Designing a minibinder for DnaA

The target is the chromosomal replication initiator protein DnaA from Flavobacterium.

Target sequence: MKNFWNWFLDNQHSFKNLINETSQNQSYIIYWIKQNLNYYCRELDFMIVFPKTSTDRFELIITANGNPEYFKQVIDLMDNAPVLKTWKFTASIDSKETIEKRINKLEHPLIIQDINLKQD

Starting binder: SEELKEELKELWNELGYLYVAYVSSRQDYKEDAQEYKEIMSKGNKSEEDIEEAKDLLEEMKEIKETLKKVEEKIPEVEEEIEEVKEEIEEEN

Folding the sequences together gives this model.
């Protein structure tokens, strides 16, 4: 738990700038987010939602991808998340597909995740 | 039976929502507490600062009430899940 959040804090600038990176650099950053998350729990996944306006926060969603066996691991990790002015940390029990559908209803979200690198 | 498996899915969904509510409420409380502390550390507080601090305390109280309900419900749902799992195992 602490290792992931310490690593996240040390690297958060890269995550905030992810939308502006080349496709290759995006893949590299996404790979390391996944690897650091998996050092804690192999079954967890993530999504990053970028803010629509400068006053909105970045959002990191951590999910067990609908697998009930790992809900507790999500909760334990997220309960230790830091309080930051620019980040919202969200636990989810839903599959990535379900989360994407909900977020897409919010208009103009940009989502970056290791399973689907969606670039227009 | 298919009915027991469906009940188990519904219970897992309920438990998941309770877990999410627990974590999000704890995060909201921590954020409010930090903001309250920042306001109360000022030497000179405006009328707006005082009103914001009061709003934060009220919100924190509401969050604690939600946390109490969630913390009571979680073990109830966890027990129901174990009961249904045992019933499914007995069928097999």
């Amino acid at each position: 738990m602490k290792n992931f959040w310490n690593w996240f804090l040390d690297n958060q600038h890269s995550f905030k700038n992810l939308i502006n990176e080349t496709s290759q650099n995006q893949s590299y950053i996404i790979y390391w987010i996944k690897q650091n998350l998996n050092y804690y729990c192999r079954e967890l996944d993530f999504m990053i939602v970028f803010p629509k306006t400068s006053t909105d926060r970045f959002e990191l969603i951590i999910t067990a991808n609908g697998n009930p066996e790992y809900f507790k691991q999500v909760i334990d990790l997220m309960d230790n998340a830091p309080v930051l002015k620019t980040w919202k940390f969200t636990a989810s029990i839903d599959s990535k597909e379900t989360i994407e559908k909900r977020i897409n209803k919010l208009e103009h979200p940009l989502i970056i995740q290791d399973i689907n690198l969606k670039q227009d | 039976s298919e009915e027991l498996k469906e009940e188990l899915k519904e219970l897992w969904n309920e438990l998941g929502y309770l877990y999410v509510a627990y974590v999000s409420s704890r995060q909201d409380y921590k954020e409010d507490a930090q903001e309250y502390k920042e306001i109360m550390s000022k030497g000179n507080k405006s009328e707006e600062d005082i009103e914001e601090a009061k709003d934060l305390l009220e919100e924190m109280k509401e969050i604690k009430e939600t946390l109490k309900k969630v913390e009571e419900k979680i073990p109830e749902v966890e027990e129901e899940i174990e009961e249904v799992k045992e019933e499914i195992e007995e069928e097999n």

Every structure here is predicted, and every verdict on binding is computed from those structures rather than measured.

The first variant makes the substitutions W12Q and Y22Q in the starting binder, our initial template. Its Trp12 rests against the target's Pro68, while its Tyr22 grazes the target's Ile75 and Asp79. What is the effect on binding?

Prediction: Positive. Gln12 still meets Pro68, and Gln22 has no steady partner. The binder's Tyr17 gains a hydrogen bond to the target's Asp94, while its Gln27 loses one to the target's Phe89 backbone. Shedding bulk may let the helix settle differently. This variant becomes the template.

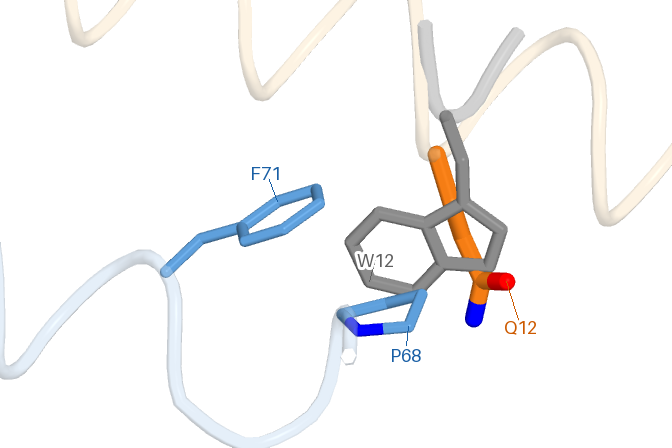
W12Q beside the target's Pro68 and Phe71, with the old side chain gray, the new one orange and target residues blue. Only one of the repeated predictions is pictured each time, with dashes for its possible hydrogen bonds; the discussion ignores those that don't recur across predictions.

Q12L and K30I replace the glutamine on the target's Pro68 and a lysine that hydrogen-bonds to the target's Asp79 backbone. Is this variant expected to bind more tightly or more loosely than the template?

Prediction: Far more loosely. No reliable bound arrangement emerges, so the template stays. Isoleucine's side chain cannot donate a hydrogen bond, which may matter, though Leu12 could share the blame.

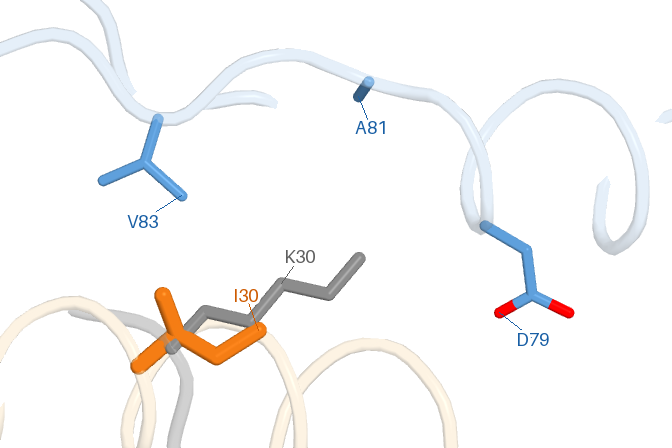
K30I near the target's Asp79, Ala81 and Val83.

Next come Y19Q and E31G. The binder's Tyr19 lies against the target's Ile75, and its Glu31 forms a salt bridge with the target's Arg57 while touching Val83. Does this variant improve binding?

Prediction: No, a large regression. The binder cannot be placed with confidence. Losing a ring and a charge pair together is probably costly, and glycine also tends to destabilise helices.

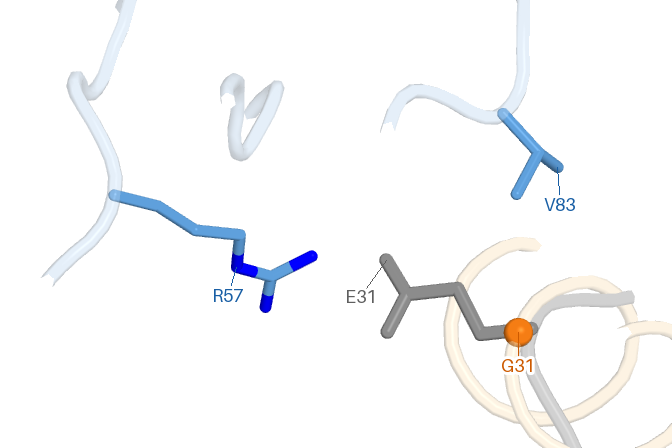
E31G near the target's Arg57 and Val83, with the variant laid onto the template's pose.

R26I and E38M put hydrophobic side chains where the binder has salt bridges, from Arg26 to the target's Asp79 and from Glu38 to the target's Lys85. Is complex formation favoured or disfavoured?

Prediction: Strongly disfavoured. There is no convincing docked structure, plausibly because neither new side chain can pair with a charge.

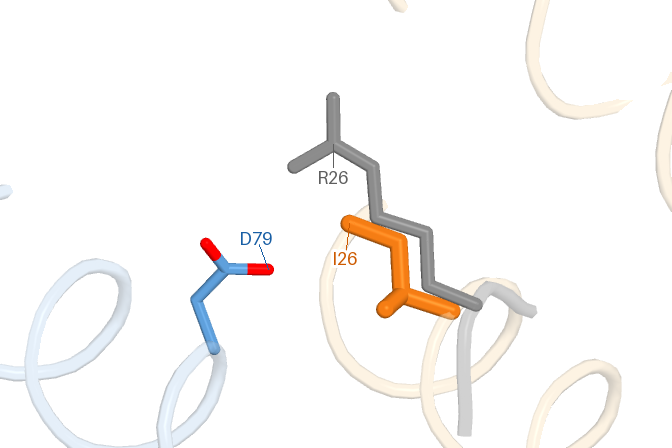
R26I beside the target's Asp79.

Y17F, R26K and Q34M alter a tyrosine that touches the target's Ile93 and hydrogen-bonds to Asp94, the arginine paired with its Asp79, and a glutamine against its Val83. How does recognition of the target change?

Prediction: Recognition worsens. Lys26 keeps the salt bridge and Met34 the packing, but Phe17 loses the hydrogen bond and only brushes Ile93. The missing hydroxyl is the likeliest cause, although it is not tested alone.

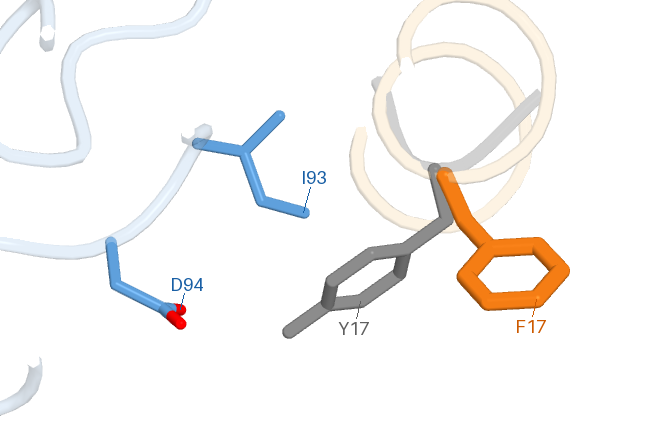
Y17F with the target's Ile93 and Asp94.

Y19W and K30R change the ring lying on the target's Ile75 and the lysine bonded to the backbone of its Asp79. Is this variant predicted to hold on more tightly?

Prediction: Seemingly yes. Trp19 spreads across the target's Phe71, Lys72 and Ile75, while Arg30 keeps the backbone bond and adds a salt bridge to Asp79. Both the broader ring and the extra charge pairing could help on this target helix, and both enter the template.

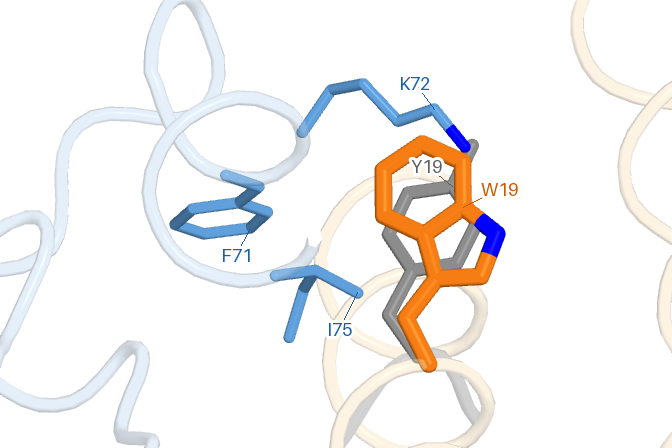
Y19W with the target's Phe71, Lys72 and Ile75.

Now take Q27F and E38M. In the current template, Gln27 again hydrogen-bonds to the target's Phe89 backbone, and Glu38 pairs with the target's Lys85. How is binding affected?

Prediction: Negatively. Phe27 nestles against the target's Ala81, Pro82, Val83 and Phe89, but Met38 finds no lasting contact. The binder's Arg30 gains a bond to the target's Ala81 backbone and loses its salt bridge, while its Gln12 leaves the target's Pro68. The new packing apparently fails to repay these losses.

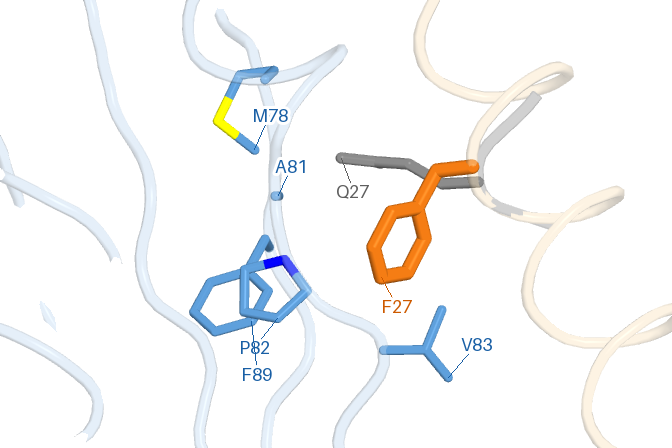
Q27F among the target's Met78, Ala81, Pro82, Val83 and Phe89.

Q27F now comes with R30V, replacing the glutamine bonded to the target's Phe89 and the arginine that holds its Asp79 by both backbone and side chain. Should we expect tighter or looser binding?

Prediction: Much looser, with no trustworthy pose. Phe27 is less damaging alongside Met38, which suggests that losing Arg30 is especially costly. Valine is short and uncharged, so it can supply neither interaction.

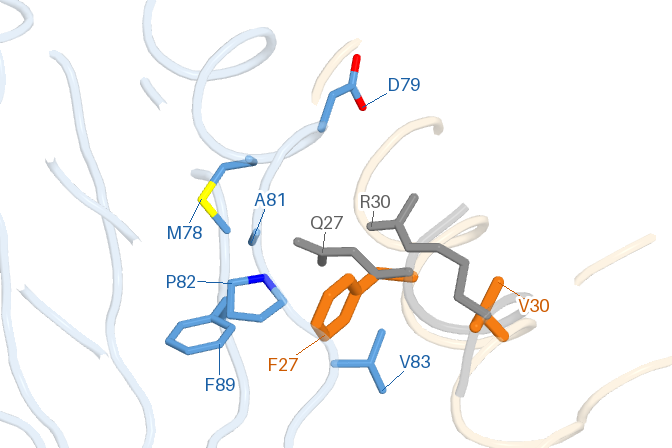
Q27F and R30V near the target's Asp79, Val83 and Phe89.

R26L and Q34F exchange the binder's other arginine paired with the target's Asp79 and the glutamine resting on the target's Val83. Do they represent an improvement in binding?

Prediction: No, a steep decline. Leu26 hardly reaches Asp79, and Phe34 gives up Val83 for a glancing contact with the target's Lys85. Hydrophobic groups seem poorly matched to these charged neighbours.

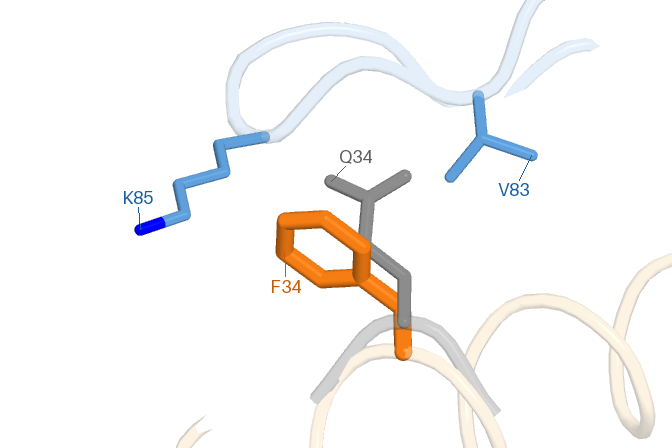
Q34F beside the target's Val83 and Lys85.

V23A and E31D shorten two binder side chains. Val23 sits against the target's Ile75, Met78 and Asp79, and Glu31 reaches the target's Arg57 and Val83. Does the pair favour or disfavour the complex?

Prediction: It heavily disfavours it, leaving the binder's position uncertain. Alanine may leave a gap against the target helix, and aspartate, despite keeping the charge, may fall short of Arg57.

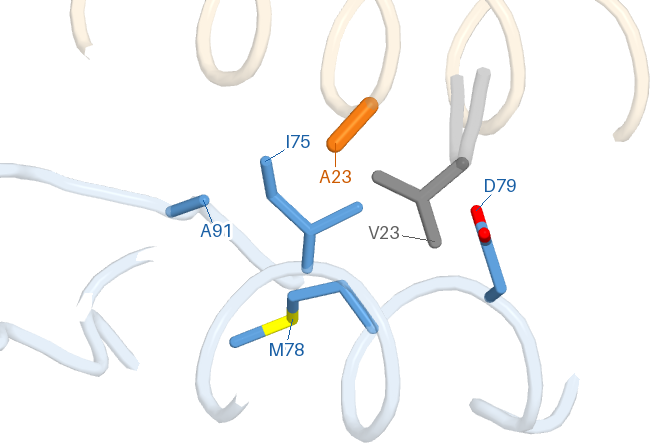
V23A with the target's Ile75, Met78, Asp79 and Ala91.

W19F and E31A replace the tryptophan spanning the target's Phe71, Lys72 and Ile75 and the glutamate paired with its Arg57. What happens to recognition?

Prediction: It gets worse. Phe19 covers only Ile75, while Ala31 has no salt bridge and scarcely meets the target's Val83. Either loss could account for the result.

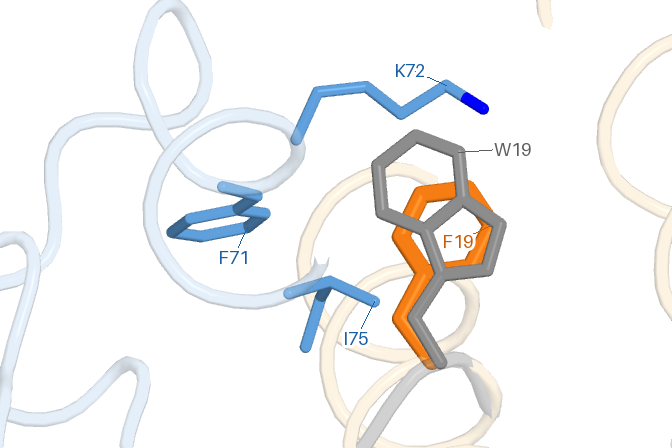
W19F beside the target's Phe71, Lys72 and Ile75.

Y17W, V20R and R30E change the tyrosine on the target's Ile93 and Asp94, a valine against its Ser92, and an arginine paired with its Asp79. Does the modelled grip tighten?

Prediction: Seemingly not; it loosens greatly. No dependable complex is found. Glu30 would probably repel Asp79, though the bulkier residues at binder positions 17 and 20 may also fit badly.

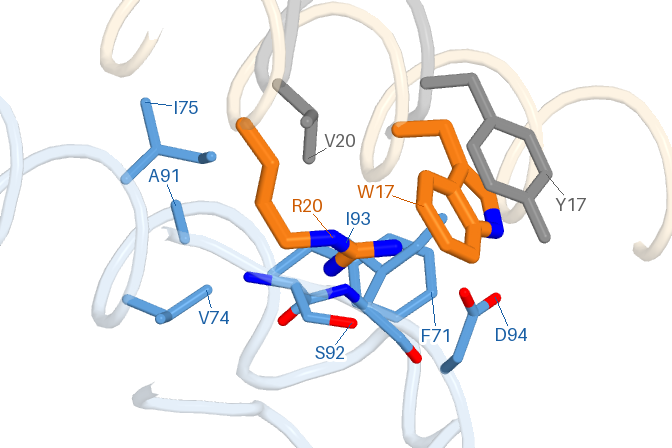
Y17W and V20R, laid onto the template's pose, near the target's Ser92, Ile93 and Asp94.

Consider G16H and W19D. The binder's Gly16 only skims the target's Phe71 and Ile93, while its Trp19 covers the target's Phe71, Lys72 and Ile75. What is the effect on binding?

Prediction: Strongly negative. His16 does press against Phe71 and Ile93, and the binder's Val20 now meets Phe71, but Asp19 retains only Ile75. The binder also loses Gln12's contact with the target's Pro68, and Tyr17's packing on Ile93 and hydrogen bond to Asp94. A carboxylate probably suits this largely nonpolar patch poorly, and histidine may displace its neighbours.

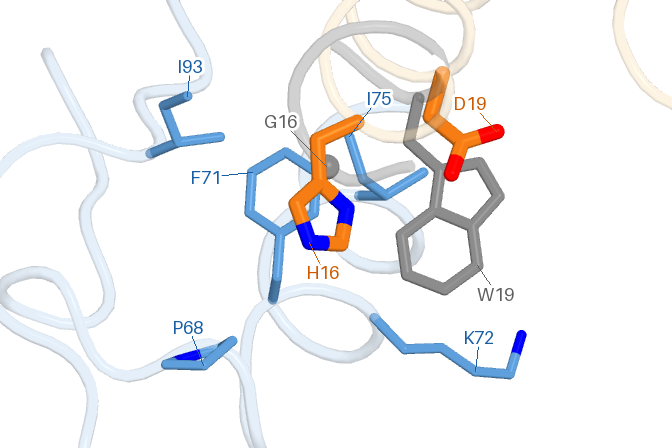
W19D and G16H with the target's Pro68, Phe71, Lys72, Ile75 and Ile93.

V20D, E31N and E38L replace the valine on the target's Ser92 and the glutamates paired with its Arg57 and Lys85. Is predicted binding tighter or looser than the template's?

Prediction: Far looser, unfortunately, with no clear placement of the binder. Removing the negative partners of both basic residues is a plausible cause, though Asp20 may contribute too.

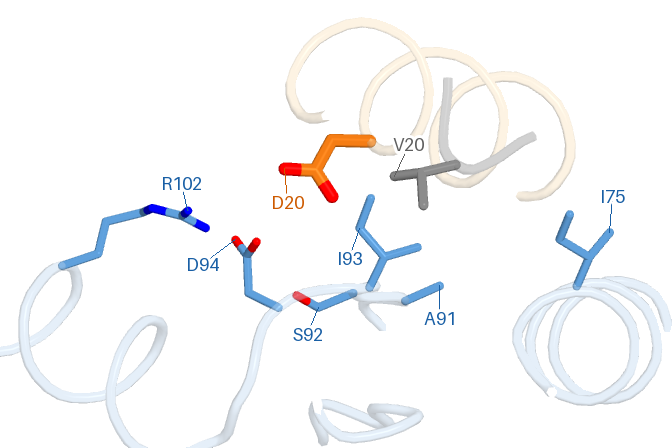
V20D near the target's Ile75, Ala91, Ser92 and Ile93.

V23A, R26L and Q34T affect the valine on the target's Ile75, Met78 and Asp79, an arginine bridging to that aspartate, and the glutamine on the target's Val83. Is binding improved?

Prediction: No, it regresses sharply. Without a credible pose, contacts cannot explain why, but Ala23 and Leu26 each appear in an earlier variant that fares very poorly.

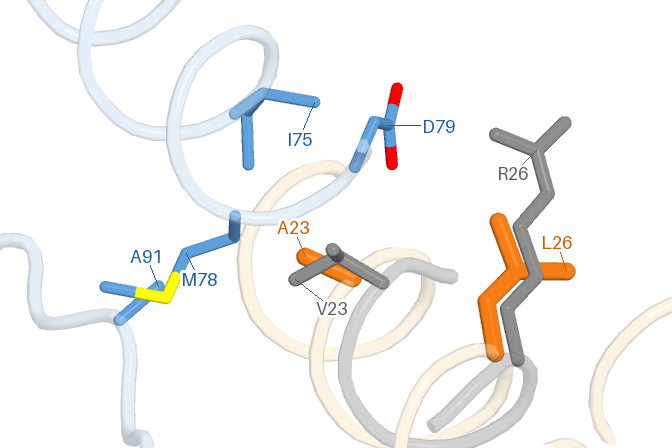
V23A and R26L beside the target's Ile75, Met78 and Asp79.

K9L, N13Y and S41A change binder positions that make little contact. Lys9 and Ser41 have no steady partner, and Asn13 just brushes the target's Phe71 and Ile93. Is formation of the complex favoured or disfavoured?

Prediction: Favoured. Leu9 settles on the target's Pro68. Tyr13 lies against the target's Gly66, Phe71 and Ile93 and hydrogen-bonds to the Gly66 backbone, while Ala41 stays out of contact. The gain likely comes from extending the interface over these mostly nonpolar residues. All three substitutions join the template.

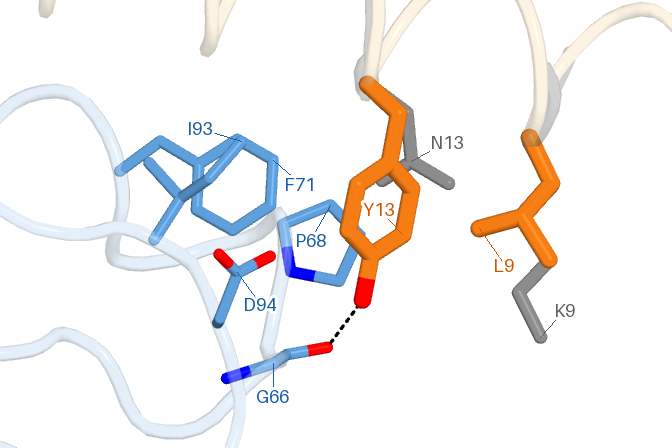
N13Y and K9L with the target's Gly66, Pro68, Phe71 and Ile93.

E72K and E82K reverse two charges on the binder's second helix, where neither glutamate has a steady target contact. How do they alter recognition?

Prediction: Recognition is about the same. The lysines make no lasting contact either, presumably because they lie away from the interface. The template is kept.

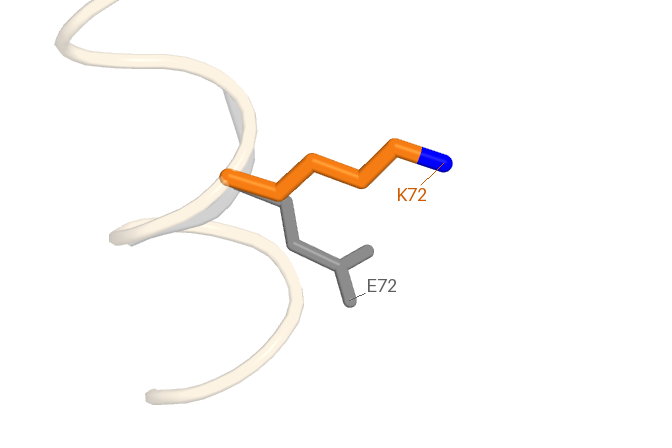
E72K, with no target residue close enough to draw.

Y13W, Y17F and R26M replace the tyrosines that hydrogen-bond to the target's Gly66 and Asp94, along with an arginine paired with its Asp79. Is this variant expected to hold the target more firmly?

Prediction: Seemingly not; its grip loosens. Trp13 still contacts the target's Gly66, Phe71 and Ile93, and Phe17 still meets Ile93, but both hydrogen bonds vanish and Met26 only grazes Asp79. Packing alone appears not to replace the polar interactions.

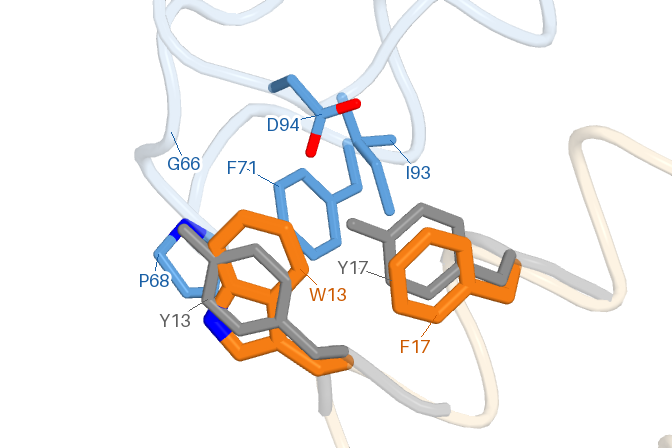
Y13W and Y17F near the target's Gly66, Phe71, Ile93 and Asp94.

The best design carries K9L, W12Q, N13Y, Y19W, Y22Q, K30R and S41A. It is predicted to bind far better than the starting binder, with a confidently modelled interface.

Final binder: SEELKEELLELQYELGYLWVAQVSSRQDYREDAQEYKEIMAKGNKSEEDIEEAKDLLEEMKEIKETLKKVEEKIPEVEEEIEEVKEEIEEEN

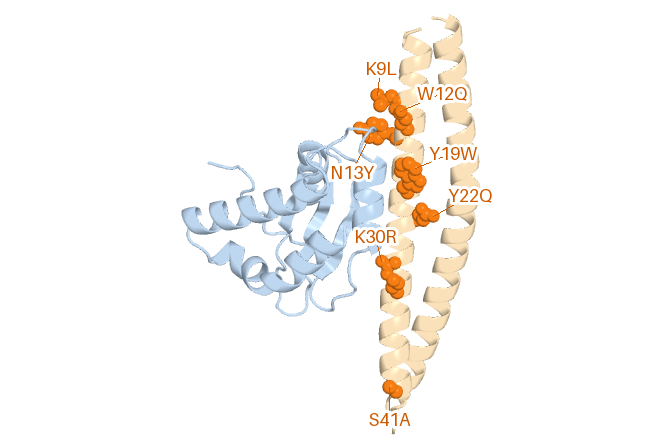
The final complex, with the target pale blue, the binder pale orange and side chains that differ from the start as orange spheres.

For this target, the predictions favour one binder helix that combines nonpolar packing with well-placed polar groups. At one end, the binder's Leu9 and Gln12 cover the target's Pro68, and tyrosines at 13 and 17 offer rings to the target's Ile93 and hydrogen bonds to its Gly66 and Asp94. In the middle, a broad tryptophan at 19 and a valine at 23 fit the target helix from Phe71 to Asp79. Further along, charge takes over: arginines at 26 and 30 pair with the target's Asp79, and glutamates at 31 and 38 with its Arg57 and Lys85.

Because substitutions come in groups, individual roles remain inferences. Still, the predictions argue against shrinking binder positions 19 and 23, putting a charge at 20, removing the hydroxyls at 13 and 17, or trading salt bridges for hydrophobic side chains.